The target is a bacterial hydrogenase maturation protease.

Target sequence: METWQLELTAQGYLHLPAALAQRYFPTDLLVVLPQADEIWLVPLRGPAAGGLLLKQRNARGDRSVLIWEALPPATPPGYRSAVWDATNGVLRMSLQPVAEETV

Starting nanobody, numbered sequentially along the chain: QVQLVESGGGLVQPGGSLRLSCAASGFTFSDYAMTWVRQAPGKGPEWIATILPDGLTIYADSTKGRFTISRDNAKNTLYLQMTSLKPEDTALYYCARTSFRYISPEFFDYRGPGTQVTVSS

However plausible they seem, the structures and binding effects described here are computed predictions, not measurements.

## Design 1

What does Ser99Glu/Arg101Ile/Ser104Arg do in the nanobody's CDR3?

The modelled interface deteriorates sharply. In the starting complex, binder Arg101 forms a backbone hydrogen bond with target Val32 and rests against Gly51 and Leu52. Binder Ser104 meets target Pro34, while Ser99 grazes target Ala49 and Gly50. The mutant cannot be placed reliably, so the cause is unresolved. The starting nanobody remains the parent sequence.

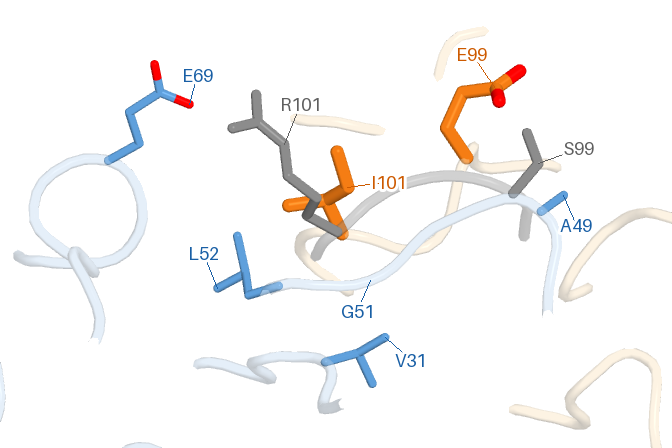
Arg101Ile and Ser99Glu near target Ala49, Gly51 and Leu52, with old side chains gray, new ones orange and target residues blue. Here and below, any dashes link polar atoms that lie close in one sampled model; a bond that most other predictions lack is treated as absent in the text.

## Design 2

How does Tyr32Arg/Tyr102His/Ile103Met fare?

Predicted affinity falls steeply, and the mutations are dropped. Binder Tyr32 only brushes target Ala49, but Tyr102 sits against target Val32, Leu52, Glu69 and Ala70, and Ile103 against target Val31 and Leu33. Disturbing this largely nonpolar patch may be costly, though no dependable mutant structure emerges to show it.

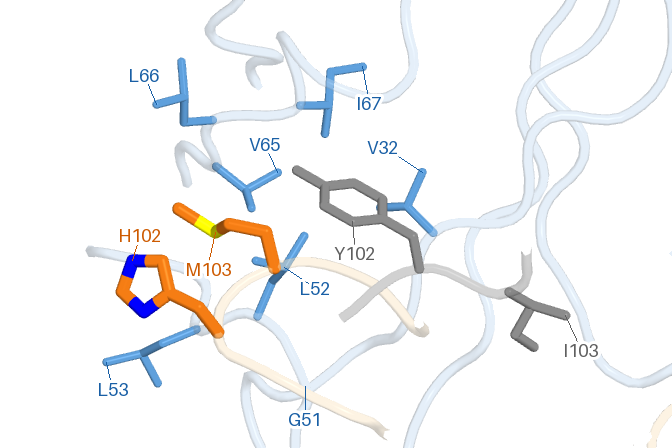
Tyr102His and Ile103Met, overlaid on the parent pose, near target Val32 and Leu52.

## Design 3

What follows from Phe100Glu alone?

It is predicted to improve binding and enters the parent sequence. The phenylalanine only skims target Val31, Gly50 and Gly51, whereas Glu100 makes a backbone-to-backbone hydrogen bond with Gly51. Elsewhere, binder Lys64 gains a salt bridge to target Asp85. Removing an underused ring may let the loop settle closer.

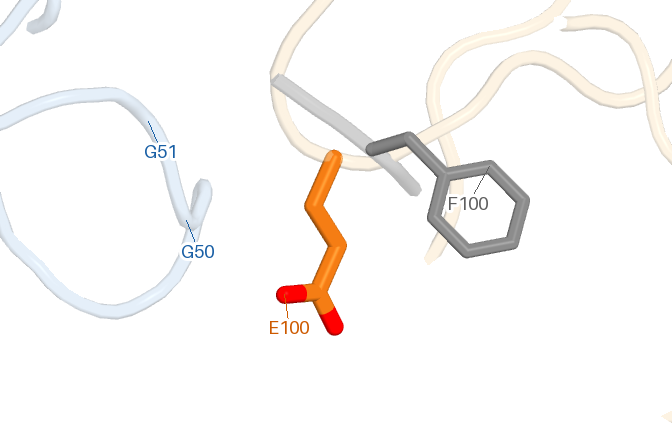
Phe100Glu beside target Gly50 and Gly51.

## Design 4

Does Leu52Ile/Leu56Arg/Arg101Gly help or hurt?

The combination is predicted to diminish binding and is not kept. Binder Ile52 engages target Val42 more fully, and Arg56 adds hydrogen bonds to the target backbone at Pro43 and Gly89, close to positively charged Arg45. Gly101 keeps the bond to target Val32 but loses contact with target Leu52. The binder's Lys64 salt bridge and Tyr102 hydrogen bond to target Glu69 also disappear. These losses may outweigh the gains.

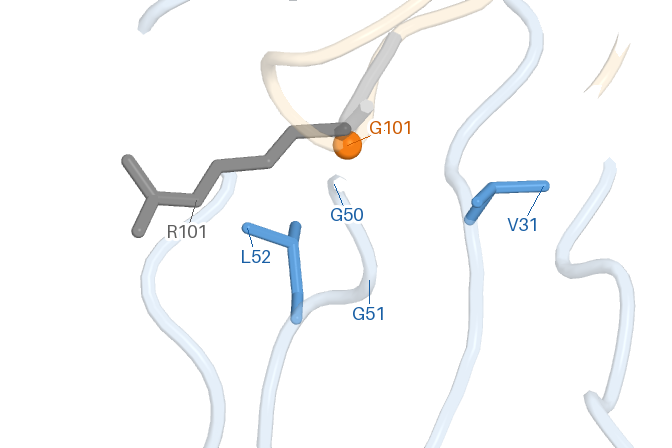
Arg101Gly near target Gly51 and Leu52.

## Design 5

What is the effect of Arg101Lys?

Predicted affinity is about the same, so the parent sequence stands. Lysine, also long and positive, preserves both the backbone bond to target Val32 and the contact with target Leu52.

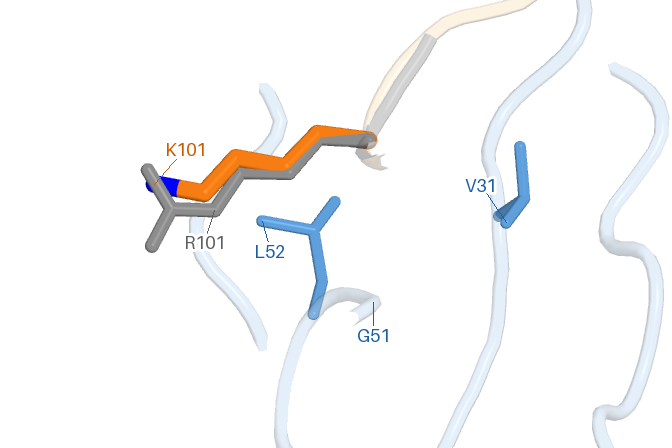
Arg101Lys beside target Val31, Gly51 and Leu52.

## Design 6

Does Tyr102Phe make a difference?

The modelled interface holds steady, and tyrosine stays. Phenylalanine gives up the hydrogen bond to target Glu69 but still lies against Val32, Leu52, Glu69 and Ala70. The ring therefore seems to matter more than its hydroxyl.

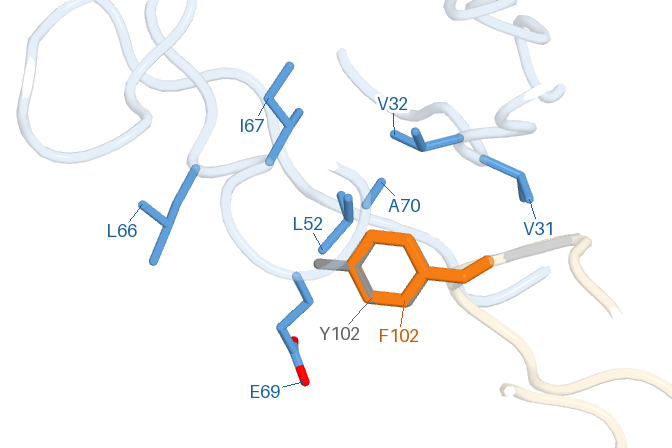
Tyr102Phe among target Val32, Leu52, Glu69 and Ala70.

## Design 7

What happens with Asp54Gly/Tyr59Phe/Arg101Leu?

This set is predicted to impair binding severely and is discarded. In the parent, binder Asp54 lightly touches target Arg45, Tyr59 has a backbone hydrogen bond with target Asn88, and Arg101 engages target Val32 and Leu52. The mutant's placement is too uncertain to tell which change matters.

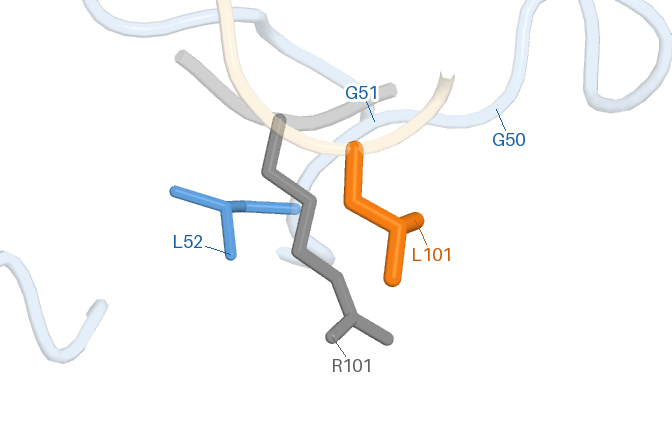
Arg101Leu, overlaid on the parent pose, near target Gly50, Gly51 and Leu52.

## Design 8

How does the complex respond to Ala33Met in CDR1?

Predicted affinity rises, and Met33 joins the parent sequence. Alanine makes no lasting contact, while methionine reaches target Val31. Its longer, flexible side chain probably extends the hydrophobic patch that binder Ile103 already uses.

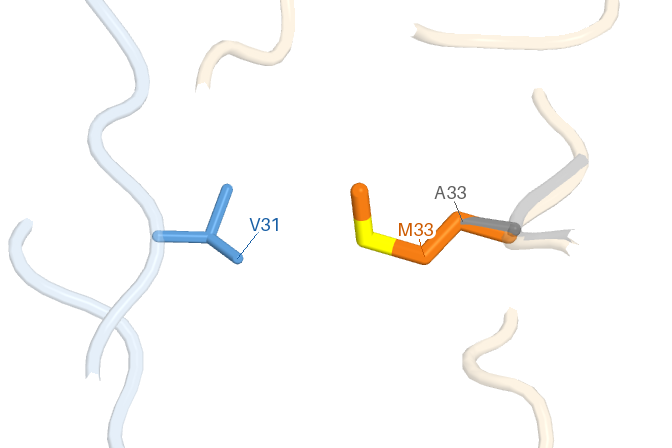
Ala33Met beside target Val31.

## Design 9

Where does Arg101His/Tyr102Val/Ile103Ala lead?

Predicted affinity falls far below that of the parent sequence, which is retained. The original residues make backbone bonds with target Val32 and cover its nonpolar neighbours. Valine and alanine offer much less surface for packing, a plausible cause, although the mutant yields no trustworthy arrangement to inspect.

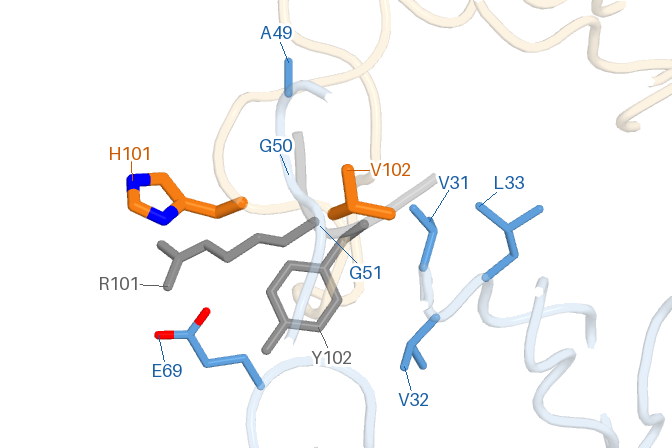
Tyr102Val and Arg101His near target Val31, Val32 and Glu69.

## Design 10

What comes of Ile58Leu/Tyr59Phe/Arg101Gly?

The modelled interface deteriorates greatly, so none is kept. Binder residue 58 shifts from target Asn88 to Val42, residue 59 loses its bond to Asn88, and Gly101 leaves target Leu52. Binder Trp47 also parts from target Trp40, and Glu100 loses its bond to target Gly51. Such scattered losses suggest a wider shift in fit.

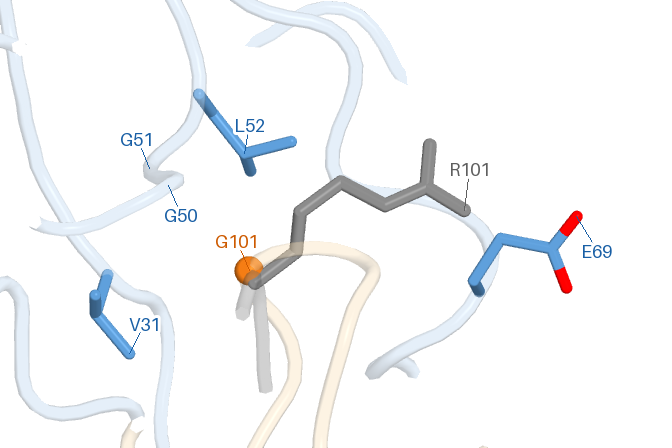
Arg101Gly near target Gly50, Gly51 and Leu52.

## Design 11

What does Ile103Gln do on its own?

It is predicted to diminish binding drastically, and isoleucine stays. Ile103 nestles against target Val31 and Leu33 while its backbone pairs with Val32. With glutamine, no convincing complex emerges. A polar amide probably suits this hydrophobic stretch of strand poorly.

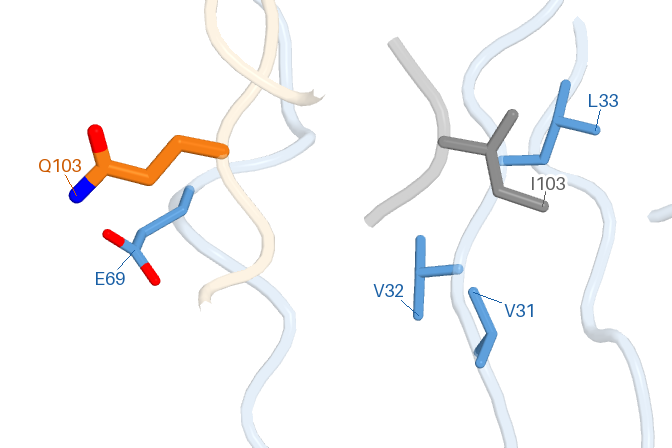
Ile103Gln, overlaid on the parent pose, beside target Val31, Val32 and Leu33.

## Design 12

How does Ile58Tyr in CDR2 compare with the parent sequence?

Predicted affinity falls sharply, and the mutation is rejected. Tyrosine contacts target Val42 and Val90 in place of Asn88, and binder Tyr59 loses its backbone hydrogen bond with Asn88. The larger ring may displace this segment. The same bond vanishes in design 10, so shape may matter as well as size.

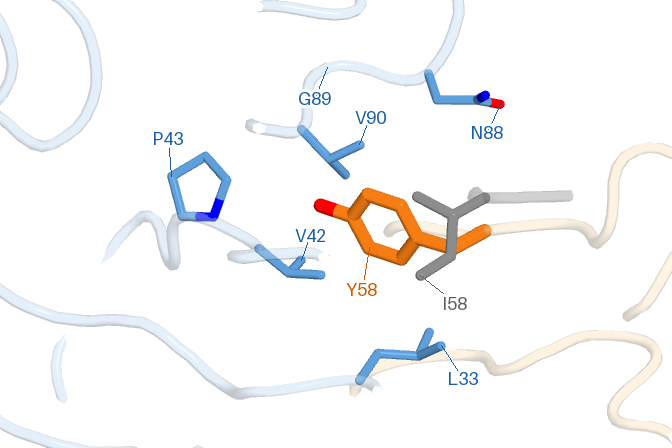
Ile58Tyr near target Val42, Asn88 and Val90.

## Design 13

What is the result of Arg101Ser?

Predicted affinity barely moves, and the parent sequence keeps arginine. Serine retains the backbone bond to target Val32 and the contact with target Leu52, although binder Tyr102 loses its hydrogen bond to target Glu69. Neither length nor positive charge appears necessary at 101.

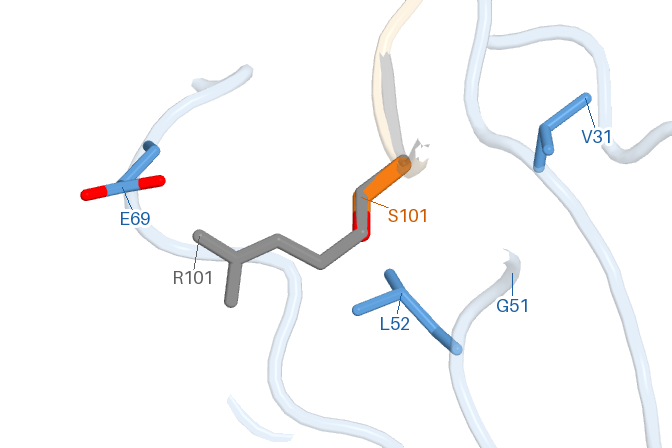
Arg101Ser near target Leu52 and Glu69.

## Design 14

How does Leu56Arg behave alone?

It is predicted to boost binding and is carried forward. Leucine only brushes target Arg45, whereas arginine lies against it and hydrogen-bonds to the backbone of target Pro43. These gains apparently outweigh the repulsion between positive charges. This also suggests that the setback in design 4 involves the accompanying mutations.

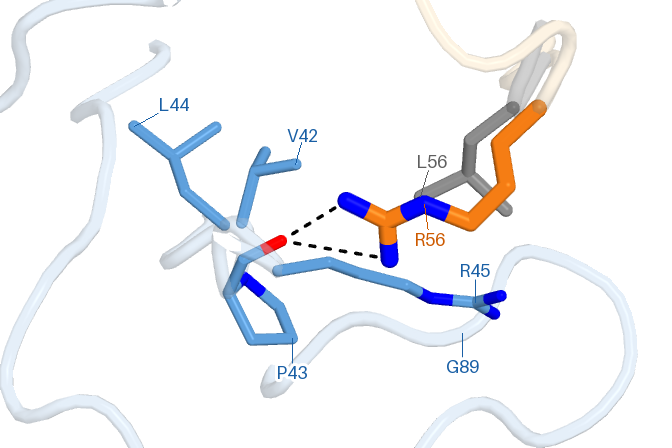
Leu56Arg beside target Pro43 and Arg45.

## Design 15

What does Pro53Val/Thr98Pro/Glu106Gln bring?

The modelled interface improves, and all three enter the parent sequence. Gln106 hydrogen-bonds to the backbone of target Glu69, where Glu106 has no stable contact, and binder Leu52 gains contact with target Val42. Val53 loses proline's faint touch on target Ala49, and residue 98 makes no persistent contact before or after. Removing a negative charge near Glu69 may help, but no mutation can be credited separately.

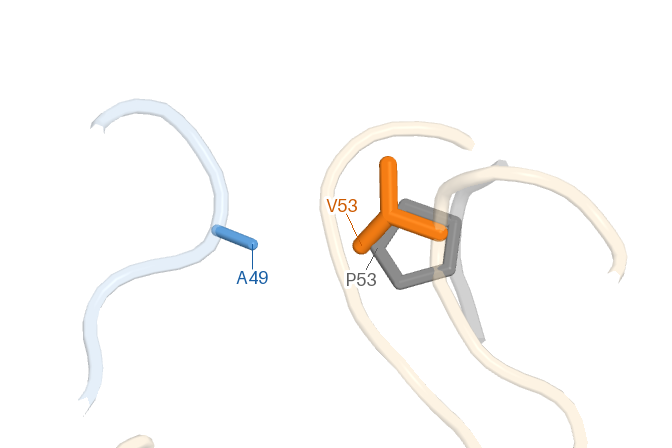
Pro53Val near target Ala49.

## Design 16

Which way does Arg56Tyr/Glu100Leu/Phe107Glu go?

It is predicted to impair binding and is set aside. Tyr56 exchanges the bond to target Pro43 for one to Asn88, and Leu100 preserves glutamate's contacts with target Gly50 and Gly51. Glu107 loses phenylalanine's contact with target Glu69, binder Ser104 leaves target Pro34, and binder Leu52 leaves target Val42. Repulsion between Glu107 and Glu69 is plausible but is not tested alone.

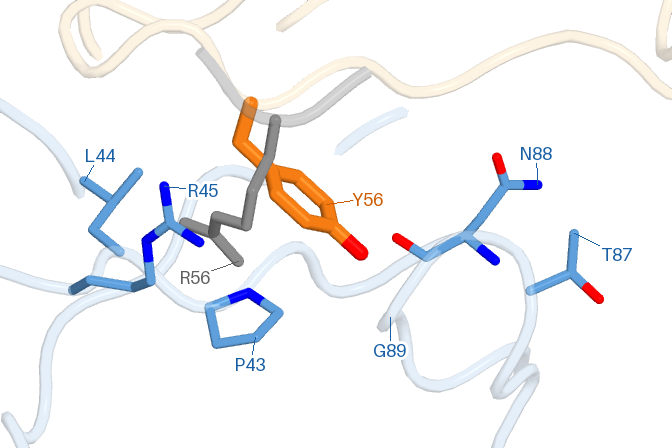
Arg56Tyr near target Pro43, Arg45 and Asn88.

## Design 17

How does Tyr59Pro/Glu100Pro/Ile103Lys turn out?

Predicted affinity falls heavily, and the parent sequence is unchanged. The replaced residues make backbone hydrogen bonds with target Asn88, Gly51 and Val32, respectively. Proline constrains the backbone and lacks an amide hydrogen, while lysine brings charge to a hydrophobic site. Either could contribute, but the mutant cannot be positioned with confidence.

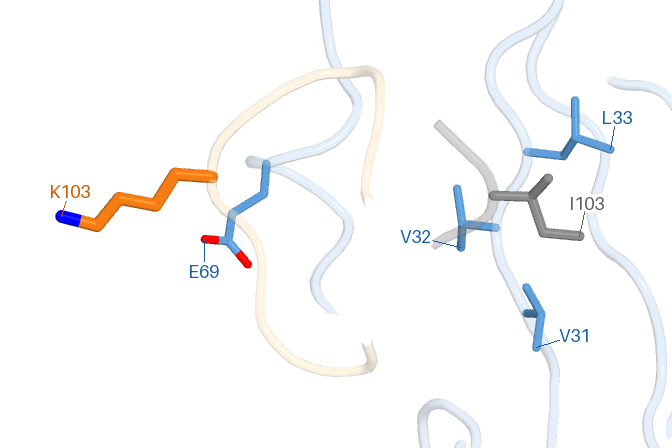
Ile103Lys, overlaid on the parent pose, beside target Val31, Val32 and Leu33.

## What the predictions favor

The best design carries Ala33Met/Pro53Val/Leu56Arg/Thr98Pro/Phe100Glu/Glu106Gln. Its interface is confidently modelled, and its predicted affinity rises far above that of the starting nanobody.

Final sequence: QVQLVESGGGLVQPGGSLRLSCAASGFTFSDYMMTWVRQAPGKGPEWIATILVDGRTIYADSTKGRFTISRDNAKNTLYLQMTSLKPEDTALYYCARPSERYISPQFFDYRGPGTQVTVSS

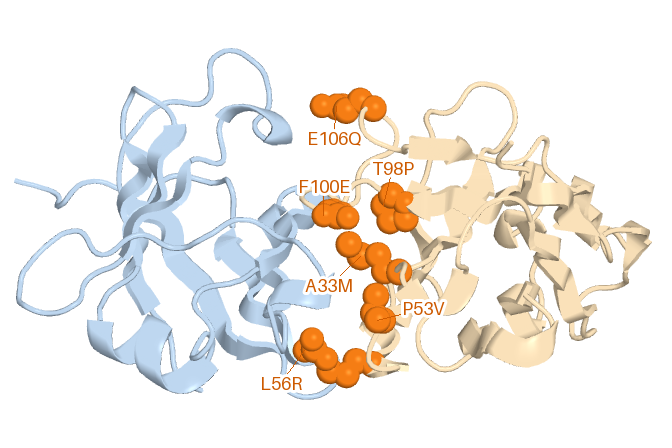
The final complex, with the target pale blue, the binder pale orange and the mutated side chains as orange spheres.

The predictions favor a CDR3 whose backbone pairs with target Gly51 and Val32, with an aromatic ring at binder position 102 and isoleucine at 103 covering the adjoining nonpolar surface. Methionine at 33 extends that coverage. Glutamate is preferred to phenylalanine at 100, and position 101 accepts arginine, lysine or serine. Uncharged binder Gln106 and Phe107 meet target Glu69, though neither is tested alone.

In CDR2, the models favor arginine at 56, reaching the target backbone at Pro43, and isoleucine at 58, with Tyr59 bonded to target Asn88. Binder Trp47 lies against target Leu33, Gln35 and Trp40, while binder Asp54 and Asp61 form salt bridges with target Arg45 and Arg92, respectively.

The clearest things to avoid are a polar side chain at 103 and a bulky ring at 58. On the weaker evidence of combined mutations, the predictions also disfavor glycine at 101, a small residue at 102, negative charge at 107 and proline where the backbone bonds to the target.